# Reading an antibody interface on an Aquimarina TonB-dependent receptor

A lysine on one of the target's strands is the most distinctive residue of this site: in the starting model it takes part in a salt bridge, a hydrogen bond and side-chain packing with the binder. The target is a TonB-dependent receptor from Aquimarina, possibly a single domain of it. The binder is an antibody Fv with a heavy chain (HC) and a light chain (LC).

Target sequence: MGATIRGKIVDQKSKQPVKEAAITLTITGMTRLVDIAQVTDDFGSFLWNDLEPGAYDILIMAGGYTNRKISILLNTNEEQEIFIELF

Starting design: VH: EVQLVQSGAEVKKPGASVKVSCKASGYTFTRYVMHWVRQAPGQGLEWIGGIVPALNQPYYRRKFQGRVTMTADTSTSTVYMELSSLRSEDTAVYYCARGPELNVPSSIYFEYWGQGTLVTVSS VL: DVQVTQSPSSLSASVGDRVTITCRSSQSSGFGLFGGPASWYLHKPGKAPQLLIYDTSNRASGVPDRFSGSGSGTDFTLTISSLQPEDFATYYCLQDWGDILTFGQGTKVEIK

Folding the sequences together gives this model.
Amino acid sequence: MGATIRGKIVDQKSKQPVKEAAITLTITGMTRLVDIAQVTDDFGSFLWNDLEPGAYDILIMAGGYTNRKISILLNTNEEQEIFIELF
Amino acid sequence: EVQLVQSGAEVKKPGASVKVSCKASGYTFTRYVMHWVRQAPGQGLEWIGGIVPALNQPYYRRKFQGRVTMTADTSTSTVYMELSSLRSEDTAVYYCARGPELNVPSSIYFEYWGQGTLVTVSS
Amino acid sequence: DVQVTQSPSSLSASVGDRVTITCRSSQSSGFGLFGGPASWYLHKPGKAPQLLIYDTSNRASGVPDRFSGSGSGTDFTLTISSLQPEDFATYYCLQDWGDILTFGQGTKVEIK
Repeated sequence: MGATIRGKIVDQKSKQPVKEAAITLTITGMTRLVDIAQVTDDFGSFLWNDLEPGAYDILIMAGGYTNRKISILLNTNEEQEIFIELF
Repeated sequence: EVQLVQSGAEVKKPGASVKVSCKASGYTFTRYVMHWVRQAPGQGLEWIGGIVPALNQPYYRRKFQGRVTMTADTSTSTVYMELSSLRSEDTAVYYCARGPELNVPSSIYFEYWGQGTLVTVSS
Repeated sequence: DVQVTQSPSSLSASVGDRVTITCRSSQSSGFGLFGGPASWYLHKPGKAPQLLIYDTSNRASGVPDRFSGSGSGTDFTLTISSLQPEDFATYYCLQDWGDILTFGQGTKVEIK
């Protein structure tokens, strides 16, 4: 019972999955993590479930890539799918 | 055409409060974060905070926490920034600026700015 | 707060000169705390700031190709390949540090 964020991260040029990218989730405007940080799997995928509705910031860091931040507005029980290209 | 139109200049005494408005048009108001930036005379640009209008959910730079209040009115597509307990060093031009579209992978940058509002704090 | 330092703080140049401005964070990062890509702004007195470069190297709509950006990590550069009369202004970089946004202190480009 709650909202879900799922995502897939690929290299912008090769379109290959970016494995072992570090991802953190915070509520927008706060510094404390909502949950423990995640690392993308062999398919470049990550998932957070059971989230309260609200605005969140996702910070993505992977060796050799520019850090990305994405702001997500999540409605009650919404499932958001995010496709991210790193460069 | 995206437009951000701010309220007019204000003159205030120390200890007072000021409330600056920023009316947005030409885009879907609730899909973007709105930010506030100021520039004091002879100083650089300083980020104050932002607001997620769909949730009326602000967040502030620590320096301003406790003195600033941001609100949004989605029915008029307007954001407000109120700064209290004014000091002479709060004299500045205050800008609203539109941040990135929510739910779209994007870095943070400000393509659209309001015209600025001069707030002068003097005894 | 994270400090972002631009170099130089000011410079004098002539029309046609190549100008290079750098932007560096002074904060070393902990786990999961890194600066994001930079954006660059032109600012003239009495006008709102104007976006020049976003995502480190992408020119904003309508920005001439004499403006270019580069960099990674904590070090970013704005280059103006051939300065024009309208380019005399103050330039700012902006970096995103997760929960805060920090502008550099500015670089004033003046006519020689």

Every structure and every effect on binding described here comes from computation, not experiment. Residues are numbered sequentially along each chain, without an antibody numbering scheme.

The lysine is target Lys69, met by LC Asp96, LC Gly98 and HC Ile108. Each variant is ranked against the parent sequence, meaning the best design up to that point.

## Variant 1: HC Asn103Arg

HC Asn103, in CDR-H3, pairs backbone to backbone with target Ser71, rests against Ile72 and hydrogen-bonds to the backbone of Leu73. What happens with arginine here?

Prediction: The variant ranks far lower and has no reliable bound pose. Arginine is probably too long to reproduce asparagine's close fit along the target strand.

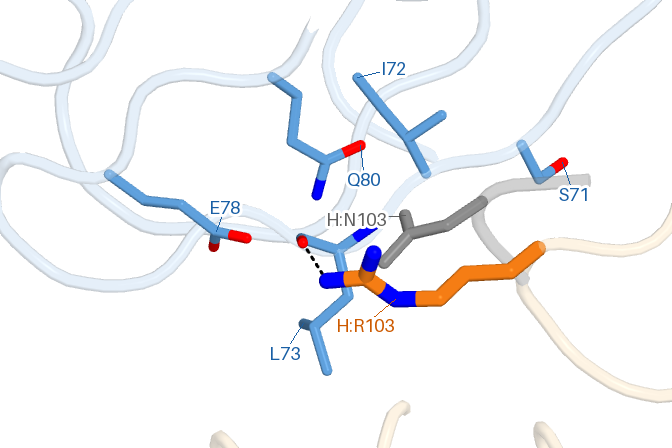
HC Asn103Arg beside target Ser71, Ile72 and Leu73, with the old side chain gray, the new one orange and target residues blue. Here and below, any dashes link polar atoms that lie close in one sampled model; only those that persist from model to model count as bonds in the text.

## Variant 2: HC Ser106Glu

HC Ser106, in CDR-H3, only grazes target Arg68, Lys69 and Ile70. How does glutamate compare?

Prediction: It ranks higher and joins the parent sequence. Glutamate itself just brushes target Arg68 and Lys69, while LC Phe34 gains packing against both. A negative charge may suit this basic patch even without a salt bridge.

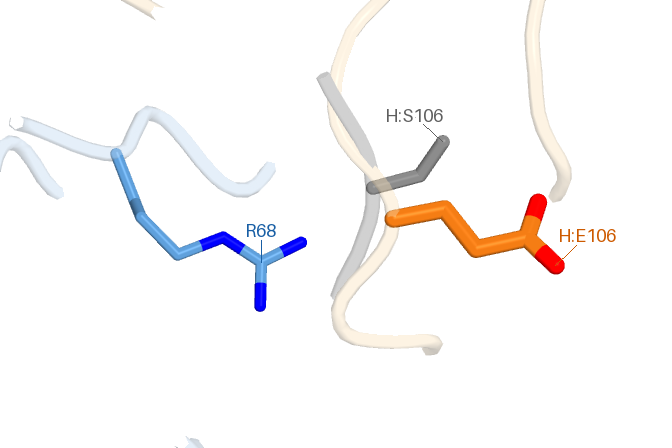
HC Ser106Glu with target Arg68.

## Variant 3: LC Asp55Arg

LC Asp55, in CDR-L2, lightly touches target Arg68 and Phe87. What does reversing its charge do?

Prediction: The design ranks far lower, and its placement on the target becomes uncertain. A likely cause is repulsion between the new arginine and target Arg68, perhaps with crowding as well.

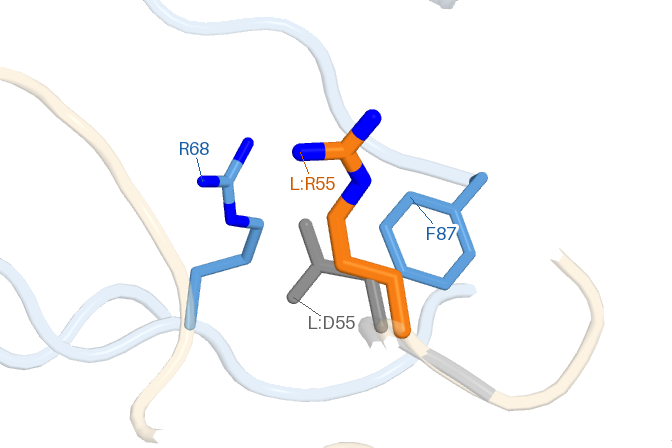
LC Asp55Arg with target Arg68 and Phe87.

## Variant 4: LC Pro37Ser

LC Pro37, in CDR-L1, lies against target Thr66. How does a small polar serine fare in its place?

Prediction: Serine ranks far lower, leaving no dependable model of the complex. Proline offers a nonpolar ring and restricts the backbone, so the substitution may cost both packing and loop shape.

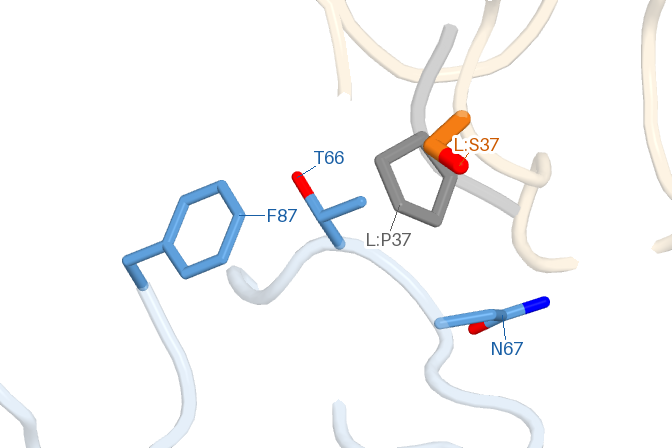
LC Pro37Ser with target Thr66, Asn67 and Phe87.

## Variant 5: HC Tyr59His

HC Tyr59, in CDR-H2, covers Thr28 and Gly29 in a target loop. What follows from swapping in histidine?

Prediction: This variant ranks lower, so tyrosine stays. Histidine keeps the contact with target Gly29 but loses Thr28, which suggests that its smaller ring covers too little of the loop.

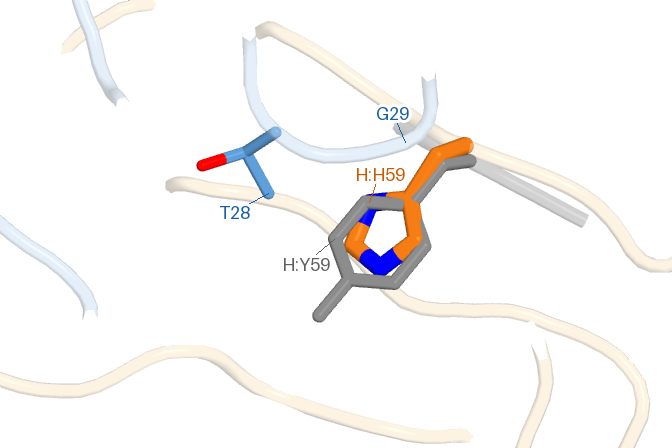
HC Tyr59His with target Thr28 and Gly29.

## Variant 6: HC Gln57Asn/Pro105Ala/Ser107Pro

HC Gln57, in CDR-H2, skims target Ile27, Thr28 and Ala55. In CDR-H3, HC Pro105 sits against target Ile70, and both its backbone and HC Ser107 hydrogen-bond to target Arg68. How do the three substitutions rank together?

Prediction: They rank far lower, and no convincing pose emerges. Proline lacks serine's hydrogen-bond donors, and moving a proline along CDR-H3 could reshape the loop, but no single substitution can be blamed.

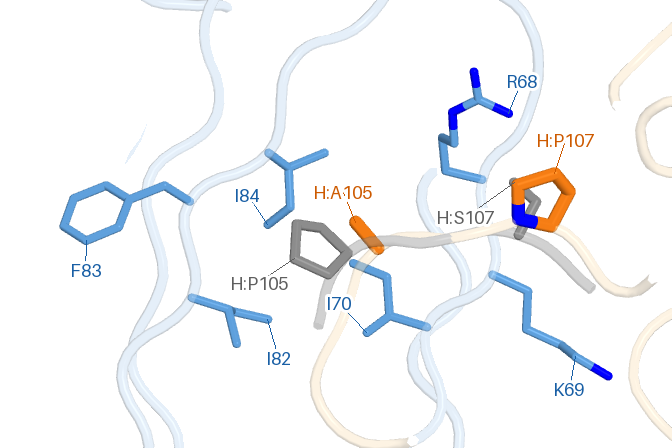
HC Pro105Ala/Ser107Pro with target Arg68 to Ile70 and Ile82 to Ile84.

## Variant 7: LC Gly32Gln

LC Gly32, in CDR-L1, makes no lasting contact with the target. What is the effect of glutamine?

Prediction: The variant ranks far lower and cannot be placed reliably on the target. The contacts do not explain why.

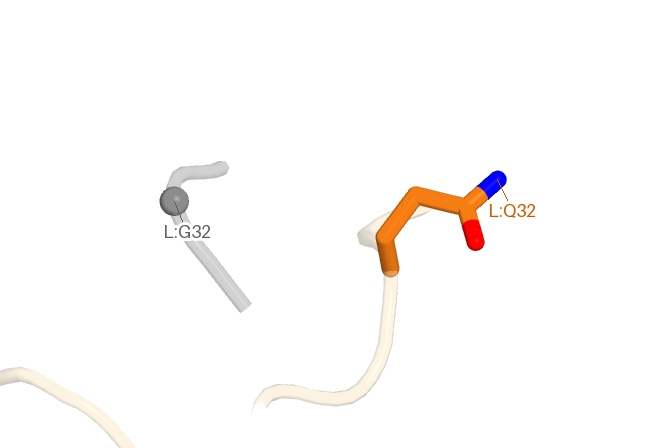
LC Gly32Gln laid onto the parent's pose, with no target residue close enough to draw.

## Variant 8: LC Phe34Tyr

LC Phe34, in CDR-L1, nestles against target Leu59, Asn67, Arg68 and Lys69. What does adding a hydroxyl to its ring do?

Prediction: Tyrosine ranks lower and is not kept. It retains only a glancing contact with target Asn67. The hydroxyl may be hard to accommodate near nonpolar target Leu59, displacing the ring.

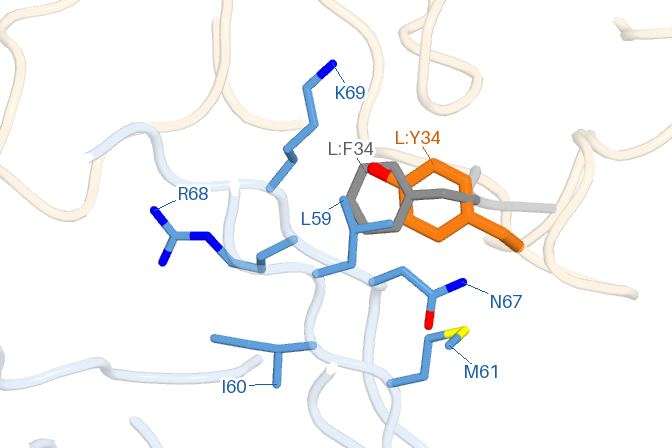
LC Phe34Tyr with target Leu59 to Met61 and Asn67 to Lys69.

## Variant 9: HC Val33Ile

HC Val33, in CDR-H1, has no consistent target contact. How does a side chain one carbon larger perform?

Prediction: Isoleucine ranks higher and is carried forward with HC Glu106. It just reaches target Thr28 and Ser71. It may fill a small gap, although such light contacts give only a partial explanation.

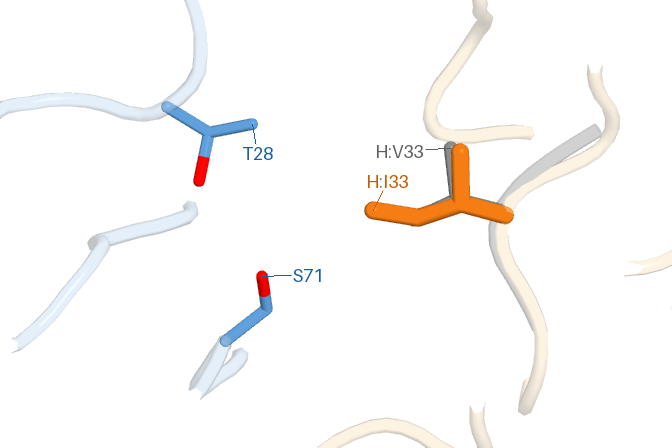
HC Val33Ile with target Thr28 and Ser71.

## Variant 10: HC Val52Leu/LC Phe31Gln/LC Phe34Thr

HC Val52, in CDR-H2, meets target Ala55. In the current parent's CDR-L1, LC Phe31 leans on target Thr24 and Met61, and LC Phe34 on target Asn67. What happens when all three change?

Prediction: The combination ranks far lower, without a trustworthy pose. Trading two aromatic rings for polar groups plausibly removes packing, and leucine may fit differently from valine. These effects cannot be separated here.

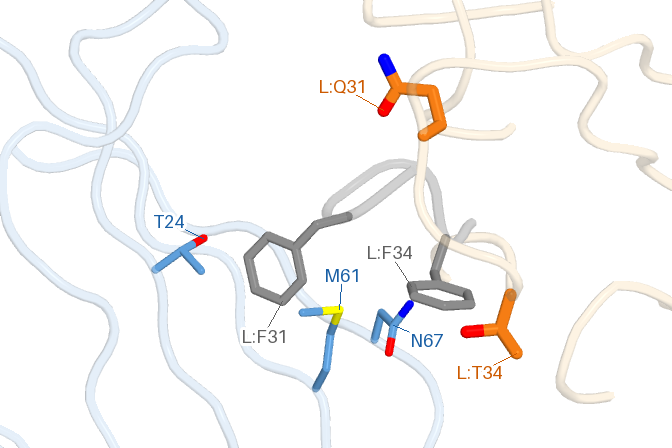
LC Phe31Gln/Phe34Thr laid onto the parent's pose, with target Thr24, Met61 and Asn67.

## Variant 11: LC Gly98Trp

LC Gly98, in CDR-L3, hydrogen-bonds through its backbone to target Lys69. What comes of replacing the smallest residue with the largest?

Prediction: The design ranks higher, and tryptophan enters the parent sequence. The backbone bond survives, while the new ring settles against target Thr31 and Leu59. It appears to cover available surface without disturbing the existing bond.

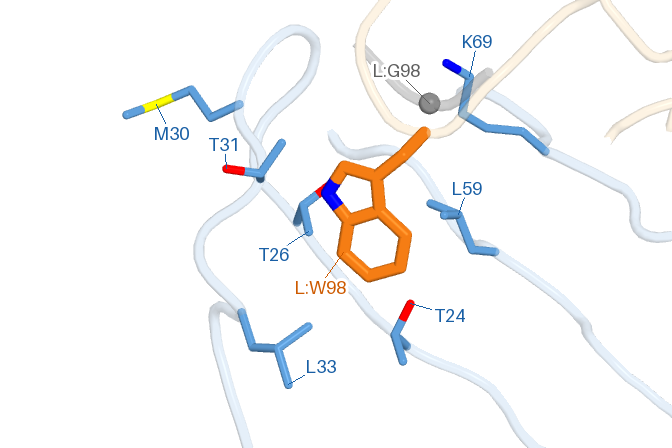
LC Gly98Trp with nearby target residues, including Thr31, Leu59 and Lys69.

## Variant 12: LC Gly32Leu

LC Gly32 still has no stable contact with the target. How does leucine fare at this position?

Prediction: The rank is about unchanged, and the parent sequence keeps glycine. Leucine finds no steady partner either. Elsewhere, HC Pro105 loses its packing with target Phe83, and LC Asp55 its salt bridge with target Arg68. Since leucine is tolerated, size alone is unlikely to explain the glutamine result.

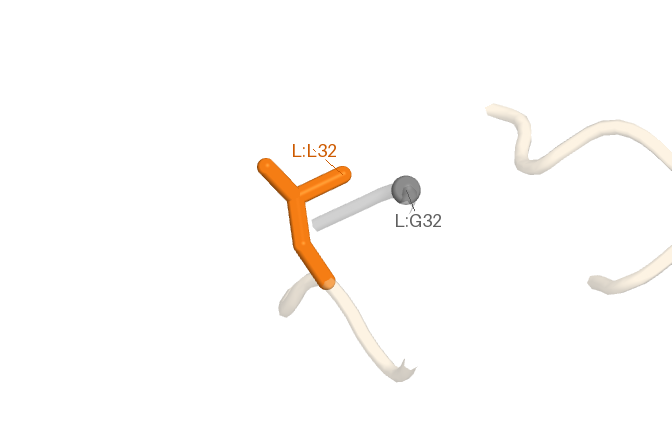
LC Gly32Leu with the parent binder laid onto the new pose and no target residue near enough to draw.

## Variant 13: HC Tyr59Ile

HC Tyr59 continues to lie across target Thr28 and Gly29. How does a branched aliphatic side chain compare?

Prediction: Isoleucine ranks far lower. It touches the same two residues, and LC Trp98 even gains contact with target Thr26, so the contacts alone do not account for the drop. Taken with the milder loss for histidine, this suggests that the target loop prefers a broad, flat ring.

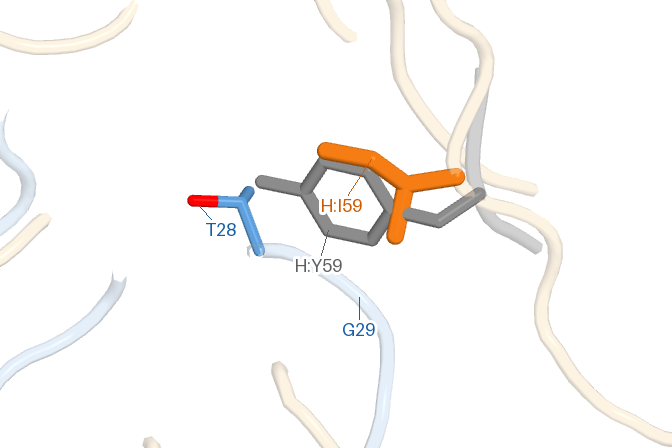
HC Tyr59Ile with target Thr28 and Gly29.

## Variant 14: LC Leu33Gly

LC Leu33, in CDR-L1, makes marginal contact with target Asn67. What does removing its side chain do?

Prediction: The variant ranks about level with the parent sequence, which stays as it is. Glycine still brushes target Asn67. HC Asn103 gains a hydrogen bond to target Gln80 but loses packing with target Leu73, and LC Asp55 loses packing with target Phe87. The leucine side chain seems to contribute little.

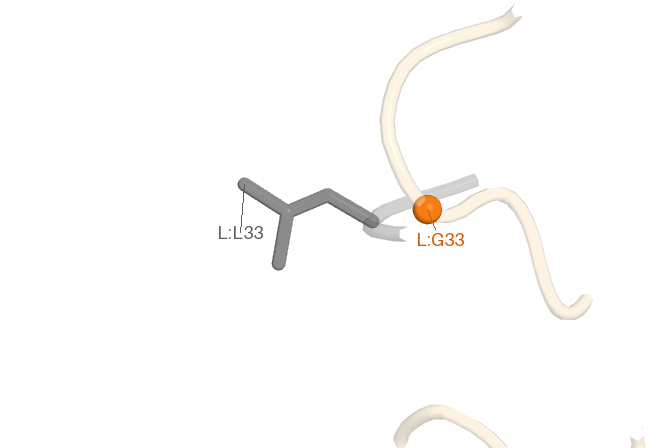
LC Leu33Gly, with no target residue close enough to draw.

## Variant 15: HC Leu102Val/LC Gly32Leu/LC Leu33Gly

HC Leu102, in CDR-H3, presses against target Ser71 and Leu73. LC Gly32 has no steady contact, and LC Leu33 grazes target Asn67. Where does this combination rank?

Prediction: It ranks higher, and all three substitutions are kept. Valine holds the same target partners, neither LC position makes steady contact, and LC Asp55 loses its salt bridge with target Arg68. Each LC substitution is roughly neutral alone, so the gain could reflect a snugger valine, a joint effect within CDR-L1, or both.

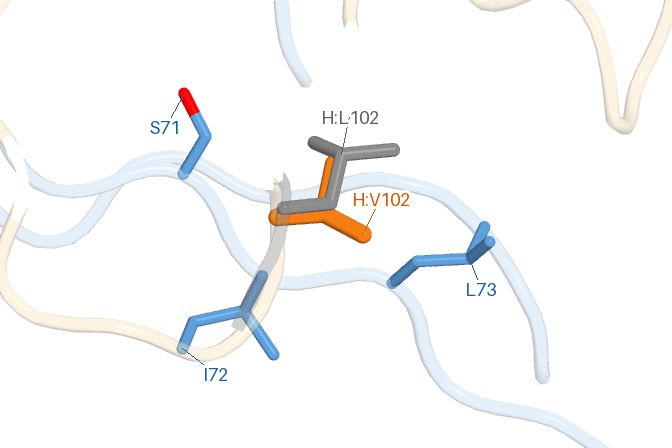
HC Leu102Val with target Ser71, Ile72 and Leu73.

## The resulting design

Variant 15 is the best of the series. It carries HC Val33Ile/Leu102Val/Ser106Glu and LC Gly32Leu/Leu33Gly/Gly98Trp, ranks far higher than the start and has a confidently predicted interface.

Final sequence: VH: EVQLVQSGAEVKKPGASVKVSCKASGYTFTRYIMHWVRQAPGQGLEWIGGIVPALNQPYYRRKFQGRVTMTADTSTSTVYMELSSLRSEDTAVYYCARGPEVNVPESIYFEYWGQGTLVTVSS VL: DVQVTQSPSSLSASVGDRVTITCRSSQSSGFLGFGGPASWYLHKPGKAPQLLIYDTSNRASGVPDRFSGSGSGTDFTLTISSLQPEDFATYYCLQDWWDILTFGQGTKVEIK

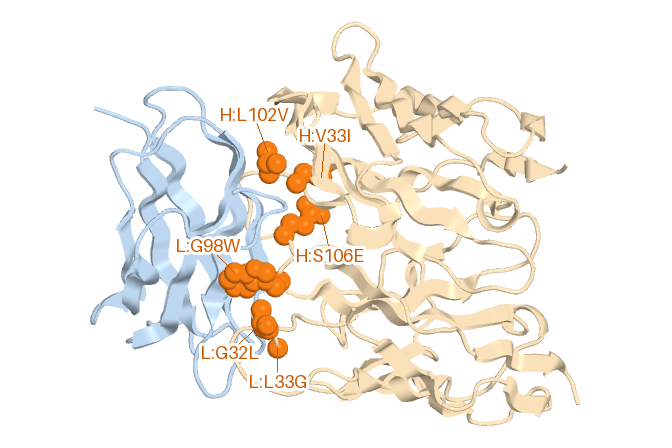
The whole final complex, with the target pale blue, the binder pale orange and side chains that differ from the start as orange spheres.

## What this target wants from a binder

The predictions favor a CDR-H3 that fits closely along the target strand from Arg68 to Leu73. A short polar HC Asn103 bonds to the target backbone, with an aliphatic residue beside it at HC 102. HC Pro105 and Ser107 hydrogen-bond to target Arg68, and the proline also covers target Ile82 to Ile84.

Around target Arg68 and Lys69, the models favor acidic side chains: LC Asp96 forms the salt bridge with the lysine, while HC Glu106 and LC Asp55 lie nearby.

Predicted packing favors tyrosine at HC 59 over target Thr28 and Gly29, phenylalanine at LC 34 by target Leu59 and Met61, and tryptophan at LC 98 by target Thr31 and Leu59. HC Ile33, Val52 and Leu55 and LC Pro37 add smaller nonpolar surfaces.

The rankings argue against arginine at HC 103 or LC 55, serine at LC 37, glutamine at LC 32, tyrosine at LC 34, and histidine or isoleucine at HC 59. They also disfavor the combinations that move the CDR-H3 proline or strip both aromatic rings from CDR-L1.